# Tuning an antibody interface against RaiA

The target is the bacterial ribosome-associated translation inhibitor RaiA: MEVLIEGKDFIITDDVRNHINEKLSKLSFAEDKVTKIHFFISTTPISTTLCEIDVFVDHTKVFAQHEHNDWKIAITDAINKAHDLIIKERKKKKTSKLREARKKRQ

The starting binder is an antibody Fv: VH: QVQLVQSGAEVKKPGSSVKVSCEASGVTLSNRGVSWVRQAPGQGLEWMGGIIASFGVINYAQKFQGRVTITADGLTSTVYMELSRLRSEDTAVYFCARNAGAGGFAFLRFGIWGQGTMVTVSA VL: DIQMTQSPSSLSASVGDRVTITCRASQSITYNLNWYQQKPGKAPSLLIFSADDLQSGVPSRFSGSGSGTDFTLTISSLQPEDFATYYCQQGYDVPATFGQGTKVEIK

The site centers on a largely helical stretch of RaiA from Asp14 to Asp32. It is flanked by the strand residues Met1, Val3 and Ile5, and by a helix carrying His83, Ile87, Arg90 and Lys94. Both antibody chains meet the central stretch, with VH reaching toward the strand and VL toward the other helix.

All structures here are computed, and outcomes reflect predicted interface quality rather than measured affinity. Antibody residues carry a VH or VL label and are numbered sequentially along each chain, while unlabeled residues belong to RaiA. Each trial makes one mutation in the parent sequence, meaning the best design so far.

## CDR-L1 and the His83 helix

Trial 1 makes VL T30I. In the parent sequence, VL Thr30 hydrogen-bonds to His83 and rests against both His83 and Ile87. The variant ranks far lower and is dropped. It yields no reliable model of the complex, so the cause is uncertain. Isoleucine replaces a hydroxyl with a larger nonpolar group, which may fit poorly beside the histidine.

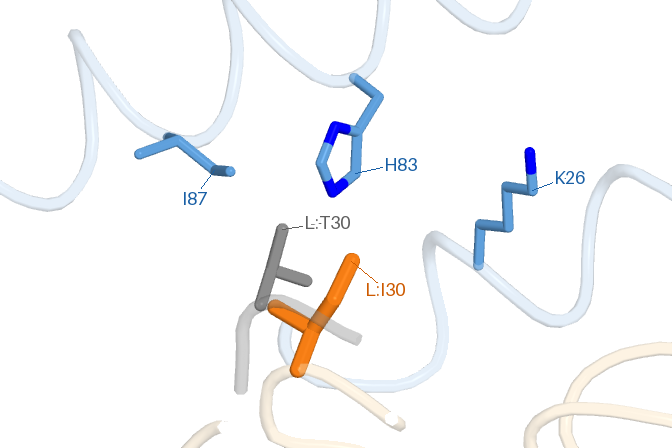
VL T30I, with the old side chain in gray, the new one in orange, and RaiA's Lys26, His83 and Ile87 in blue. Only one of the repeated predictions is pictured each time, with dashes for its possible hydrogen bonds; only those that persist from model to model count as bonds in the text.

## The VH loops and the central stretch

Trial 2, VH F107Y, adds a hydroxyl to a CDR-H3 phenylalanine that nestles among Met1, Leu24, Ser25, Leu27, Ser28 and Glu31. This design ranks far lower, and its position on RaiA cannot be predicted with confidence. The pocket probably lacks either room or a good partner for the hydroxyl.

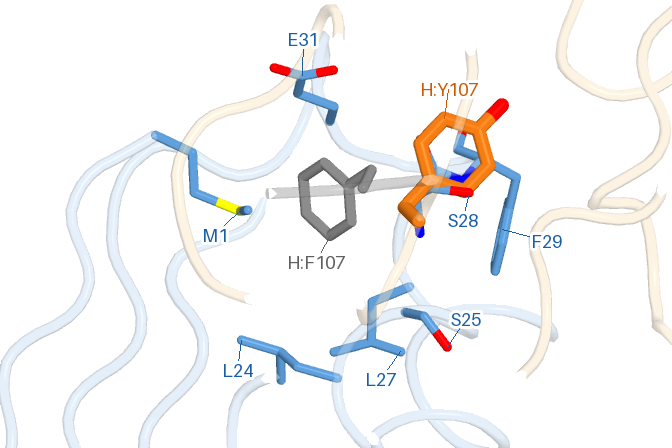
VH F107Y laid onto the parent's pose, near Met1, Leu24, Leu27 and Glu31.

In trial 3, VH F107H replaces the same pocket-filling ring with a smaller, polar one. It ranks far lower too, again without a dependable pose. Together, the two substitutions suggest that the leucine-lined pocket needs phenylalanine's shape and nonpolar surface, and that aromaticity alone is not enough. VH Phe107 stays.

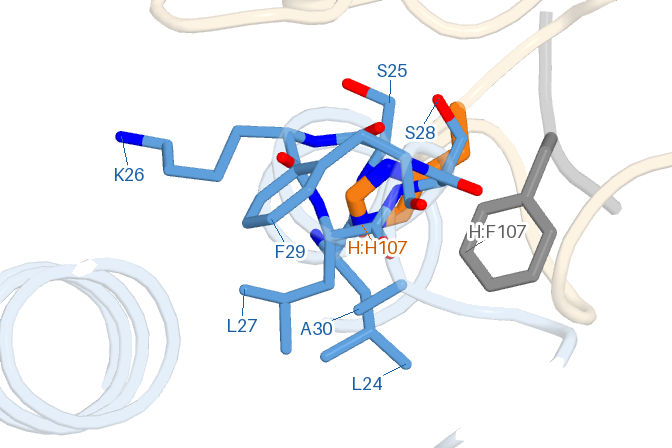
VH F107H laid onto the parent's pose, near Leu24, Ser25, Leu27 and Ser28.

Trial 4 makes VH F55Y in CDR-H2, where the phenylalanine only grazes Arg17. The ranking hardly moves, and the mutation is not kept. Tyrosine brushes Asp14 and Arg17, while VH Phe107 loses its packing against Ser25. At this peripheral position, an added hydroxyl can presumably remain in water.

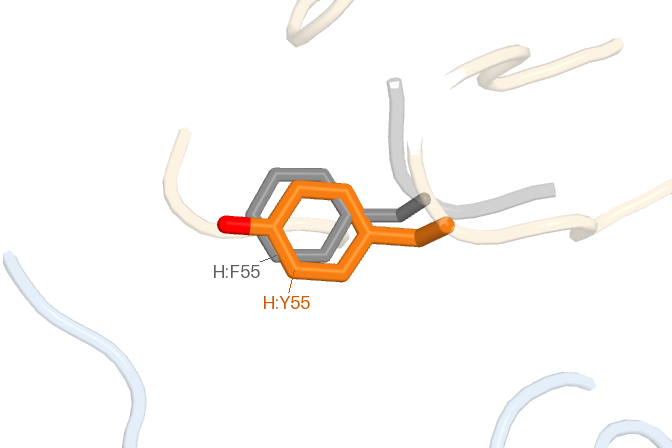
VH F55Y, with no RaiA residue close enough to be drawn.

Trial 5 tests VH R109Q. This CDR-H3 arginine forms a salt bridge with Glu31 and a hydrogen bond to the Ser28 backbone. With glutamine the design ranks far lower, so arginine remains. No trustworthy complex emerges, but a shorter, neutral side chain cannot supply the charge pairing, which is a likely cause.

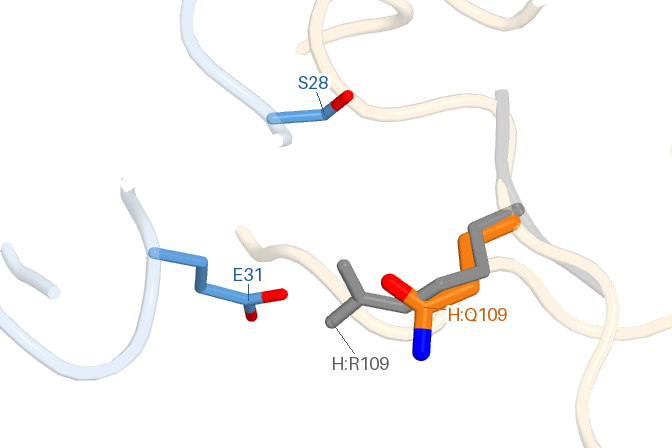
VH R109Q laid onto the parent's pose, beside Ser28 and Glu31.

Trial 6, VH A102W, enlarges an alanine that lightly touches Met1. The result ranks far lower and is discarded. The prediction settles on no clear binding mode, perhaps because the bulky indole crowds the target or distorts CDR-H3.

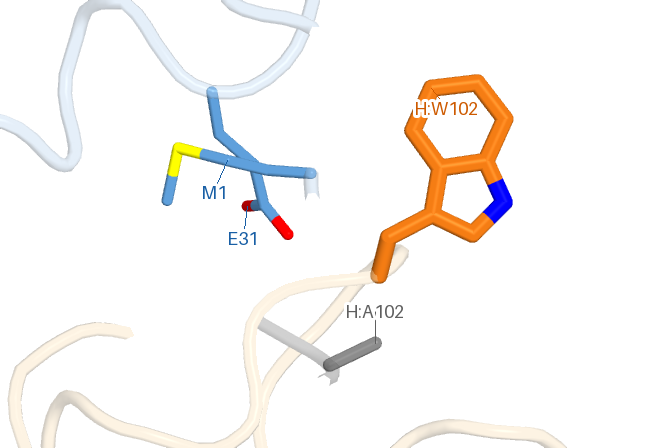
VH A102W laid onto the parent's pose, beside Met1 and Glu31.

Trial 7 makes VH G56R at a CDR-H2 glycine that just reaches Asn18. It ranks higher and becomes the parent sequence. The arginine forms a salt bridge with Asp14. Elsewhere, VL Phe49 gains packing against Asp32, while VH Phe105 loses its packing with Ile5 and VH Phe107 with Ser25. A long polar side chain may suit this polar edge, or replacing glycine may steady the loop. This comparison alone cannot separate those effects from charge.

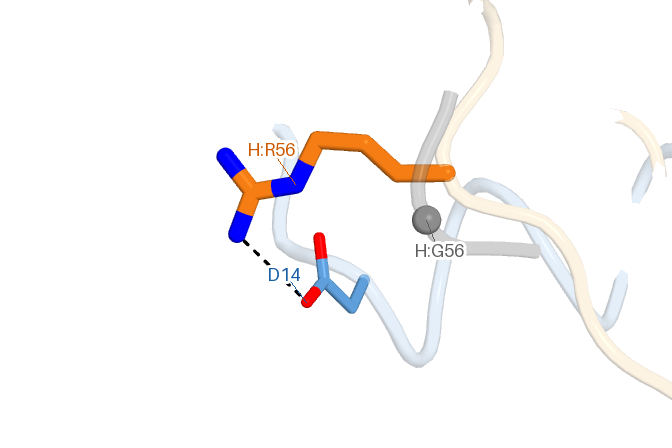
VH G56R beside Asp14.

Trial 8 introduces VH G103S in CDR-H3, where glycine skims Met1 and Glu31. The variant ranks higher, and the serine is carried forward. Its own contact is only a light touch on Met1. Meanwhile VH Ala106 settles against Asn21, and the Ser28 backbone gains a hydrogen bond from VL Asn32 while losing the one from VH Arg109. Serine's direct contact does not explain the gain, which may come from a change in loop shape.

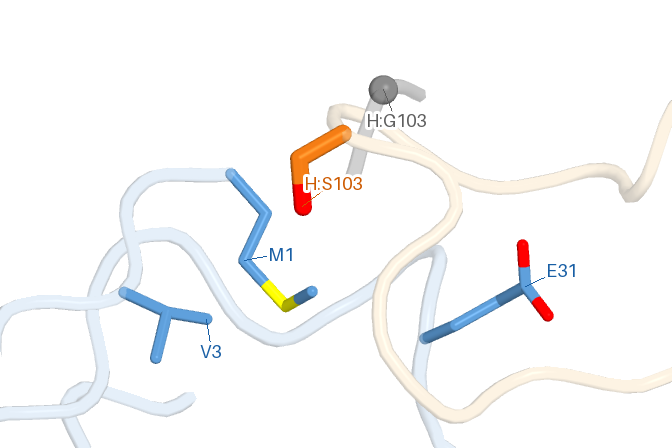
VH G103S near Met1, Val3 and Glu31.

## CDR-L3 along Glu22 to Ser28

Trial 9, VL D93G, removes an aspartate lying near the similarly charged Glu22. The design ranks about level with the parent sequence, which stays as it is. Glycine makes only faint contact with Ser25. The apparent repulsion probably costs little, perhaps because water screens it.

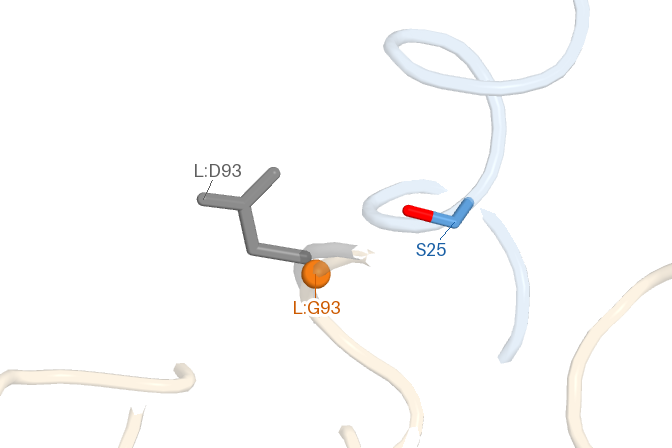
VL D93G beside Ser25.

Trial 10 makes VL G91T, at a glycine whose backbone hydrogen-bonds to Ser28. Threonine ranks higher and joins the parent sequence. It keeps that bond, adds a side-chain hydrogen bond to Ser28, and bonds through its backbone to Ser25, which loses its bond to the VL Tyr92 backbone. A compact hydroxyl-bearing residue seems well matched to these two serines, extending the polar network around them.

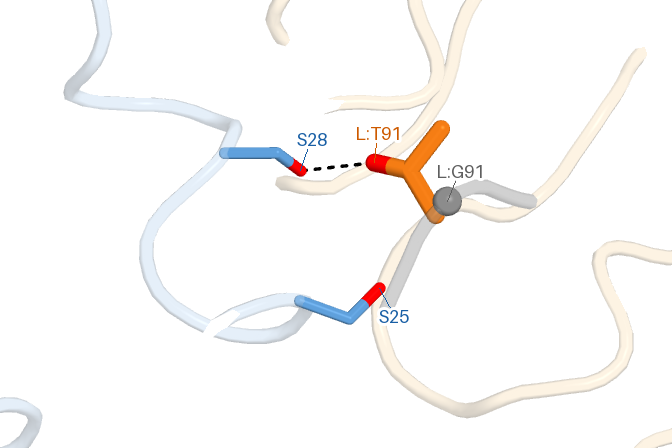
VL G91T beside Ser25 and Ser28.

Next door, trial 11 tests VL Y92E. The tyrosine lies against Lys26, and their backbones share a hydrogen bond. The ranking is essentially unchanged, so tyrosine stays. Glutamate preserves both contacts and adds a salt bridge to Lys26. Packing also appears between VH Arg56 and Asp14 and between VL Phe49 and Asp32, but VL Thr30 loses its hydrogen bond to His83. These changes may offset one another, or each may be worth little.

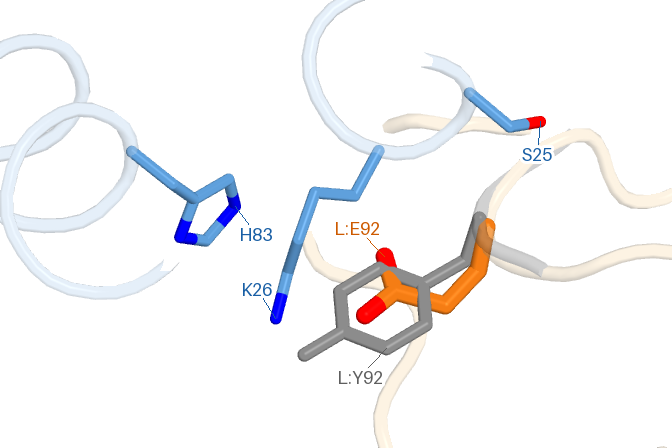
VL Y92E near Ser25, Lys26 and His83.

## CDR-H3 between the strand and the helix

Trial 12 makes VH A106T, where alanine now has only slight contact with Asn21. The variant ranks about the same and is not adopted. Threonine touches Asn21 just as lightly, suggesting that there is room for its extra atoms but no useful partner.

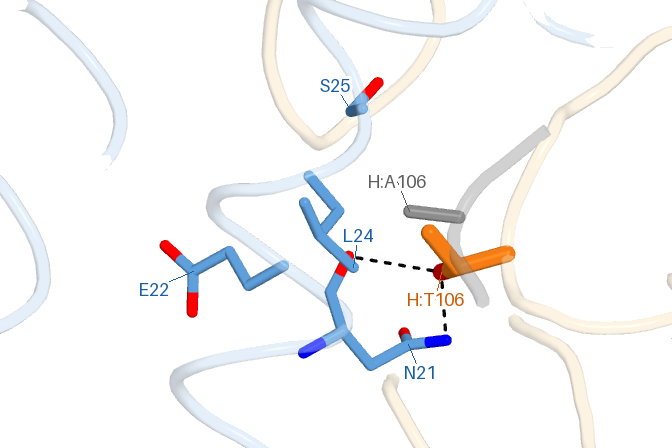
VH A106T near Asn21, Glu22, Leu24 and Ser25.

Trial 13, VH G104T, changes a glycine with no consistent target contact. The ranking holds steady, and glycine is retained. Threonine grazes Met1, while VH Phe107 gains packing with Asn21 and loses it with Met1, Ser28 and Glu31. The phenyl ring can apparently shift somewhat without a net penalty.

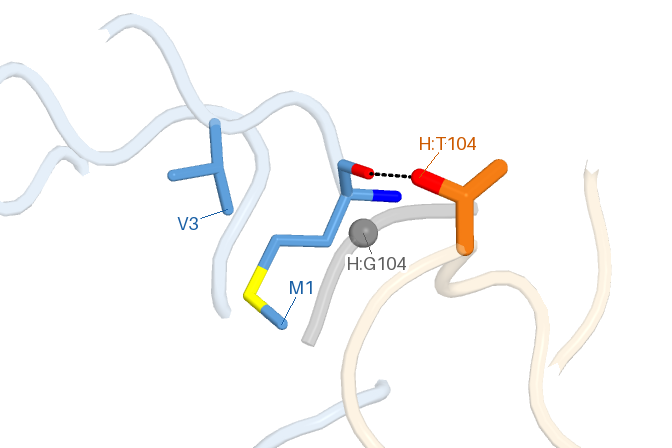
VH G104T near Met1 and Val3.

## The rim of the interface

Trial 14 makes VL D52Y in CDR-L2, replacing an aspartate that forms salt bridges with Arg90 and Lys94. It ranks neither clearly higher nor lower, leaving the parent sequence in place. Tyrosine gives up both bridges and hydrogen-bonds to Lys94. Salt bridges often gain little over interactions with water, which could explain the even trade.

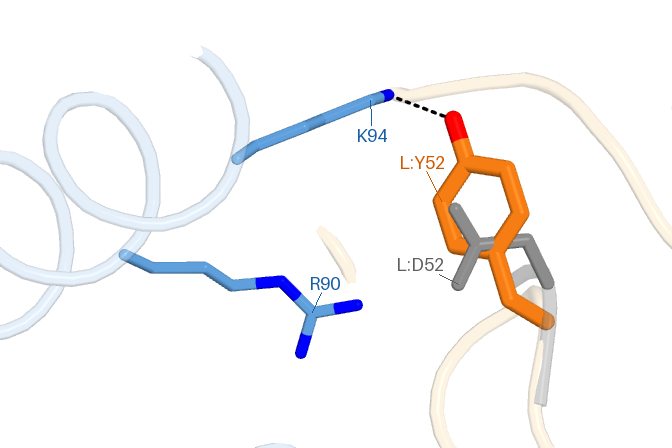
VL D52Y beside Arg90 and Lys94.

In trial 15, VH F55V shrinks a phenylalanine that now brushes Val3 and Arg17. The two designs rank about equally, and phenylalanine stays. Valine keeps just the light contact with Arg17. Along with the tyrosine result, this suggests that the ring contributes little.

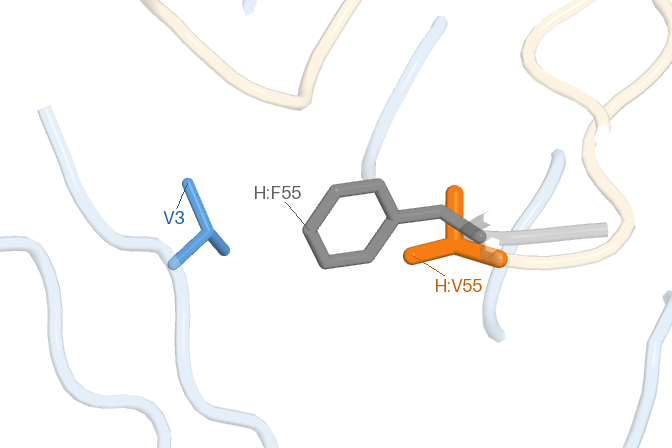
VH F55V near Val3.

Trial 16, VL D93E, lengthens the acidic side chain near Glu22. Its ranking is similar to the parent's, and it is set aside. Glutamate no longer sits close to Glu22 and only skims Ser25. VH Phe55 gains packing with Ile5 and Arg17, as does VL Phe49 with Asp32. As with glycine, separating the like charges seems to matter little.

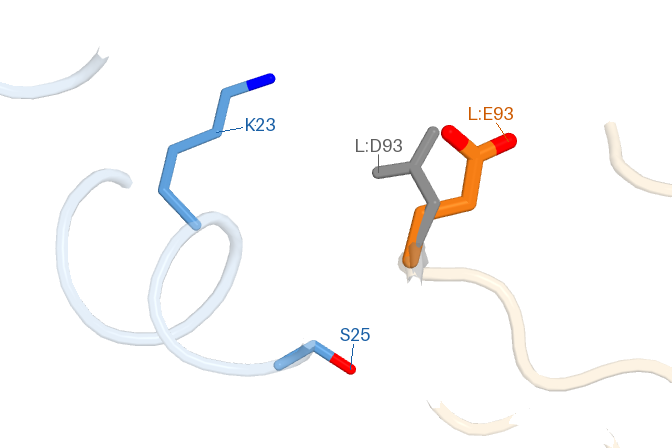
VL D93E near Lys23 and Ser25.

Trial 17 makes VH R56Q, replacing the arginine paired with Asp14. The design ranks about the same, so arginine is kept. Glutamine has no salt bridge and only light contacts with Asp14, Arg17 and Asn18. The earlier gain therefore probably owes more to replacing glycine with a side chain than to charge.

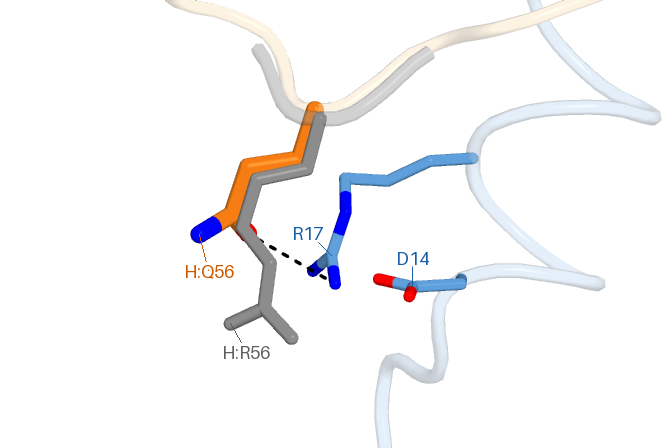
VH R56Q near Asp14 and Arg17.

## What RaiA wants from a binder

The best design carries VH G56R, VH G103S and VL G91T. It ranks far higher than the start and has a confidently predicted interface.

Its sequence is: VH: QVQLVQSGAEVKKPGSSVKVSCEASGVTLSNRGVSWVRQAPGQGLEWMGGIIASFRVINYAQKFQGRVTITADGLTSTVYMELSRLRSEDTAVYFCARNAGASGFAFLRFGIWGQGTMVTVSA VL: DIQMTQSPSSLSASVGDRVTITCRASQSITYNLNWYQQKPGKAPSLLIFSADDLQSGVPSRFSGSGSGTDFTLTISSLQPEDFATYYCQQTYDVPATFGQGTKVEIK

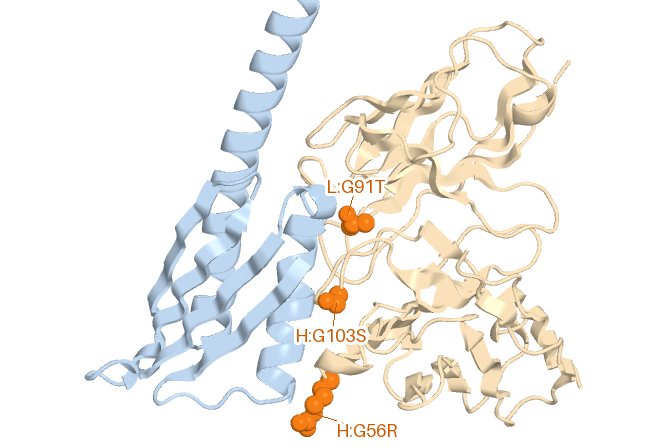
The final complex, with RaiA in pale blue, the antibody in pale orange, and the side chains that differ from the start as orange spheres.

The predictions favor a nonpolar CDR-H3 anchor with a positive charge beside it: VH Phe107 against Met1 and Leu27, and VH Arg109 paired with Glu31 and Asp32. They also favor small, polar VL Thr30 over isoleucine next to His83. In the model, VH Phe105 covers Val3, Ile5 and Leu24, while VL Tyr31, VL Asn32 and VL Ser50 surround Phe29, although no trial tests these positions.

Each predicted gain comes from replacing a loop glycine. The favored choices are a long polar residue at VH 56, serine at VH 103, and a threonine at VL 91 that hydrogen-bonds to Ser28. Not every glycine offers a gain, as the neutral result at VH 104 shows. The substitutions tried at VH 55, VH 106, VL 52, VL 92 and VL 93 also make little difference, even when they add or remove salt bridges.

The predictions argue against putting a polar ring at VH 107, neutralizing VH 109, or adding nonpolar bulk at VL 30 or VH 102.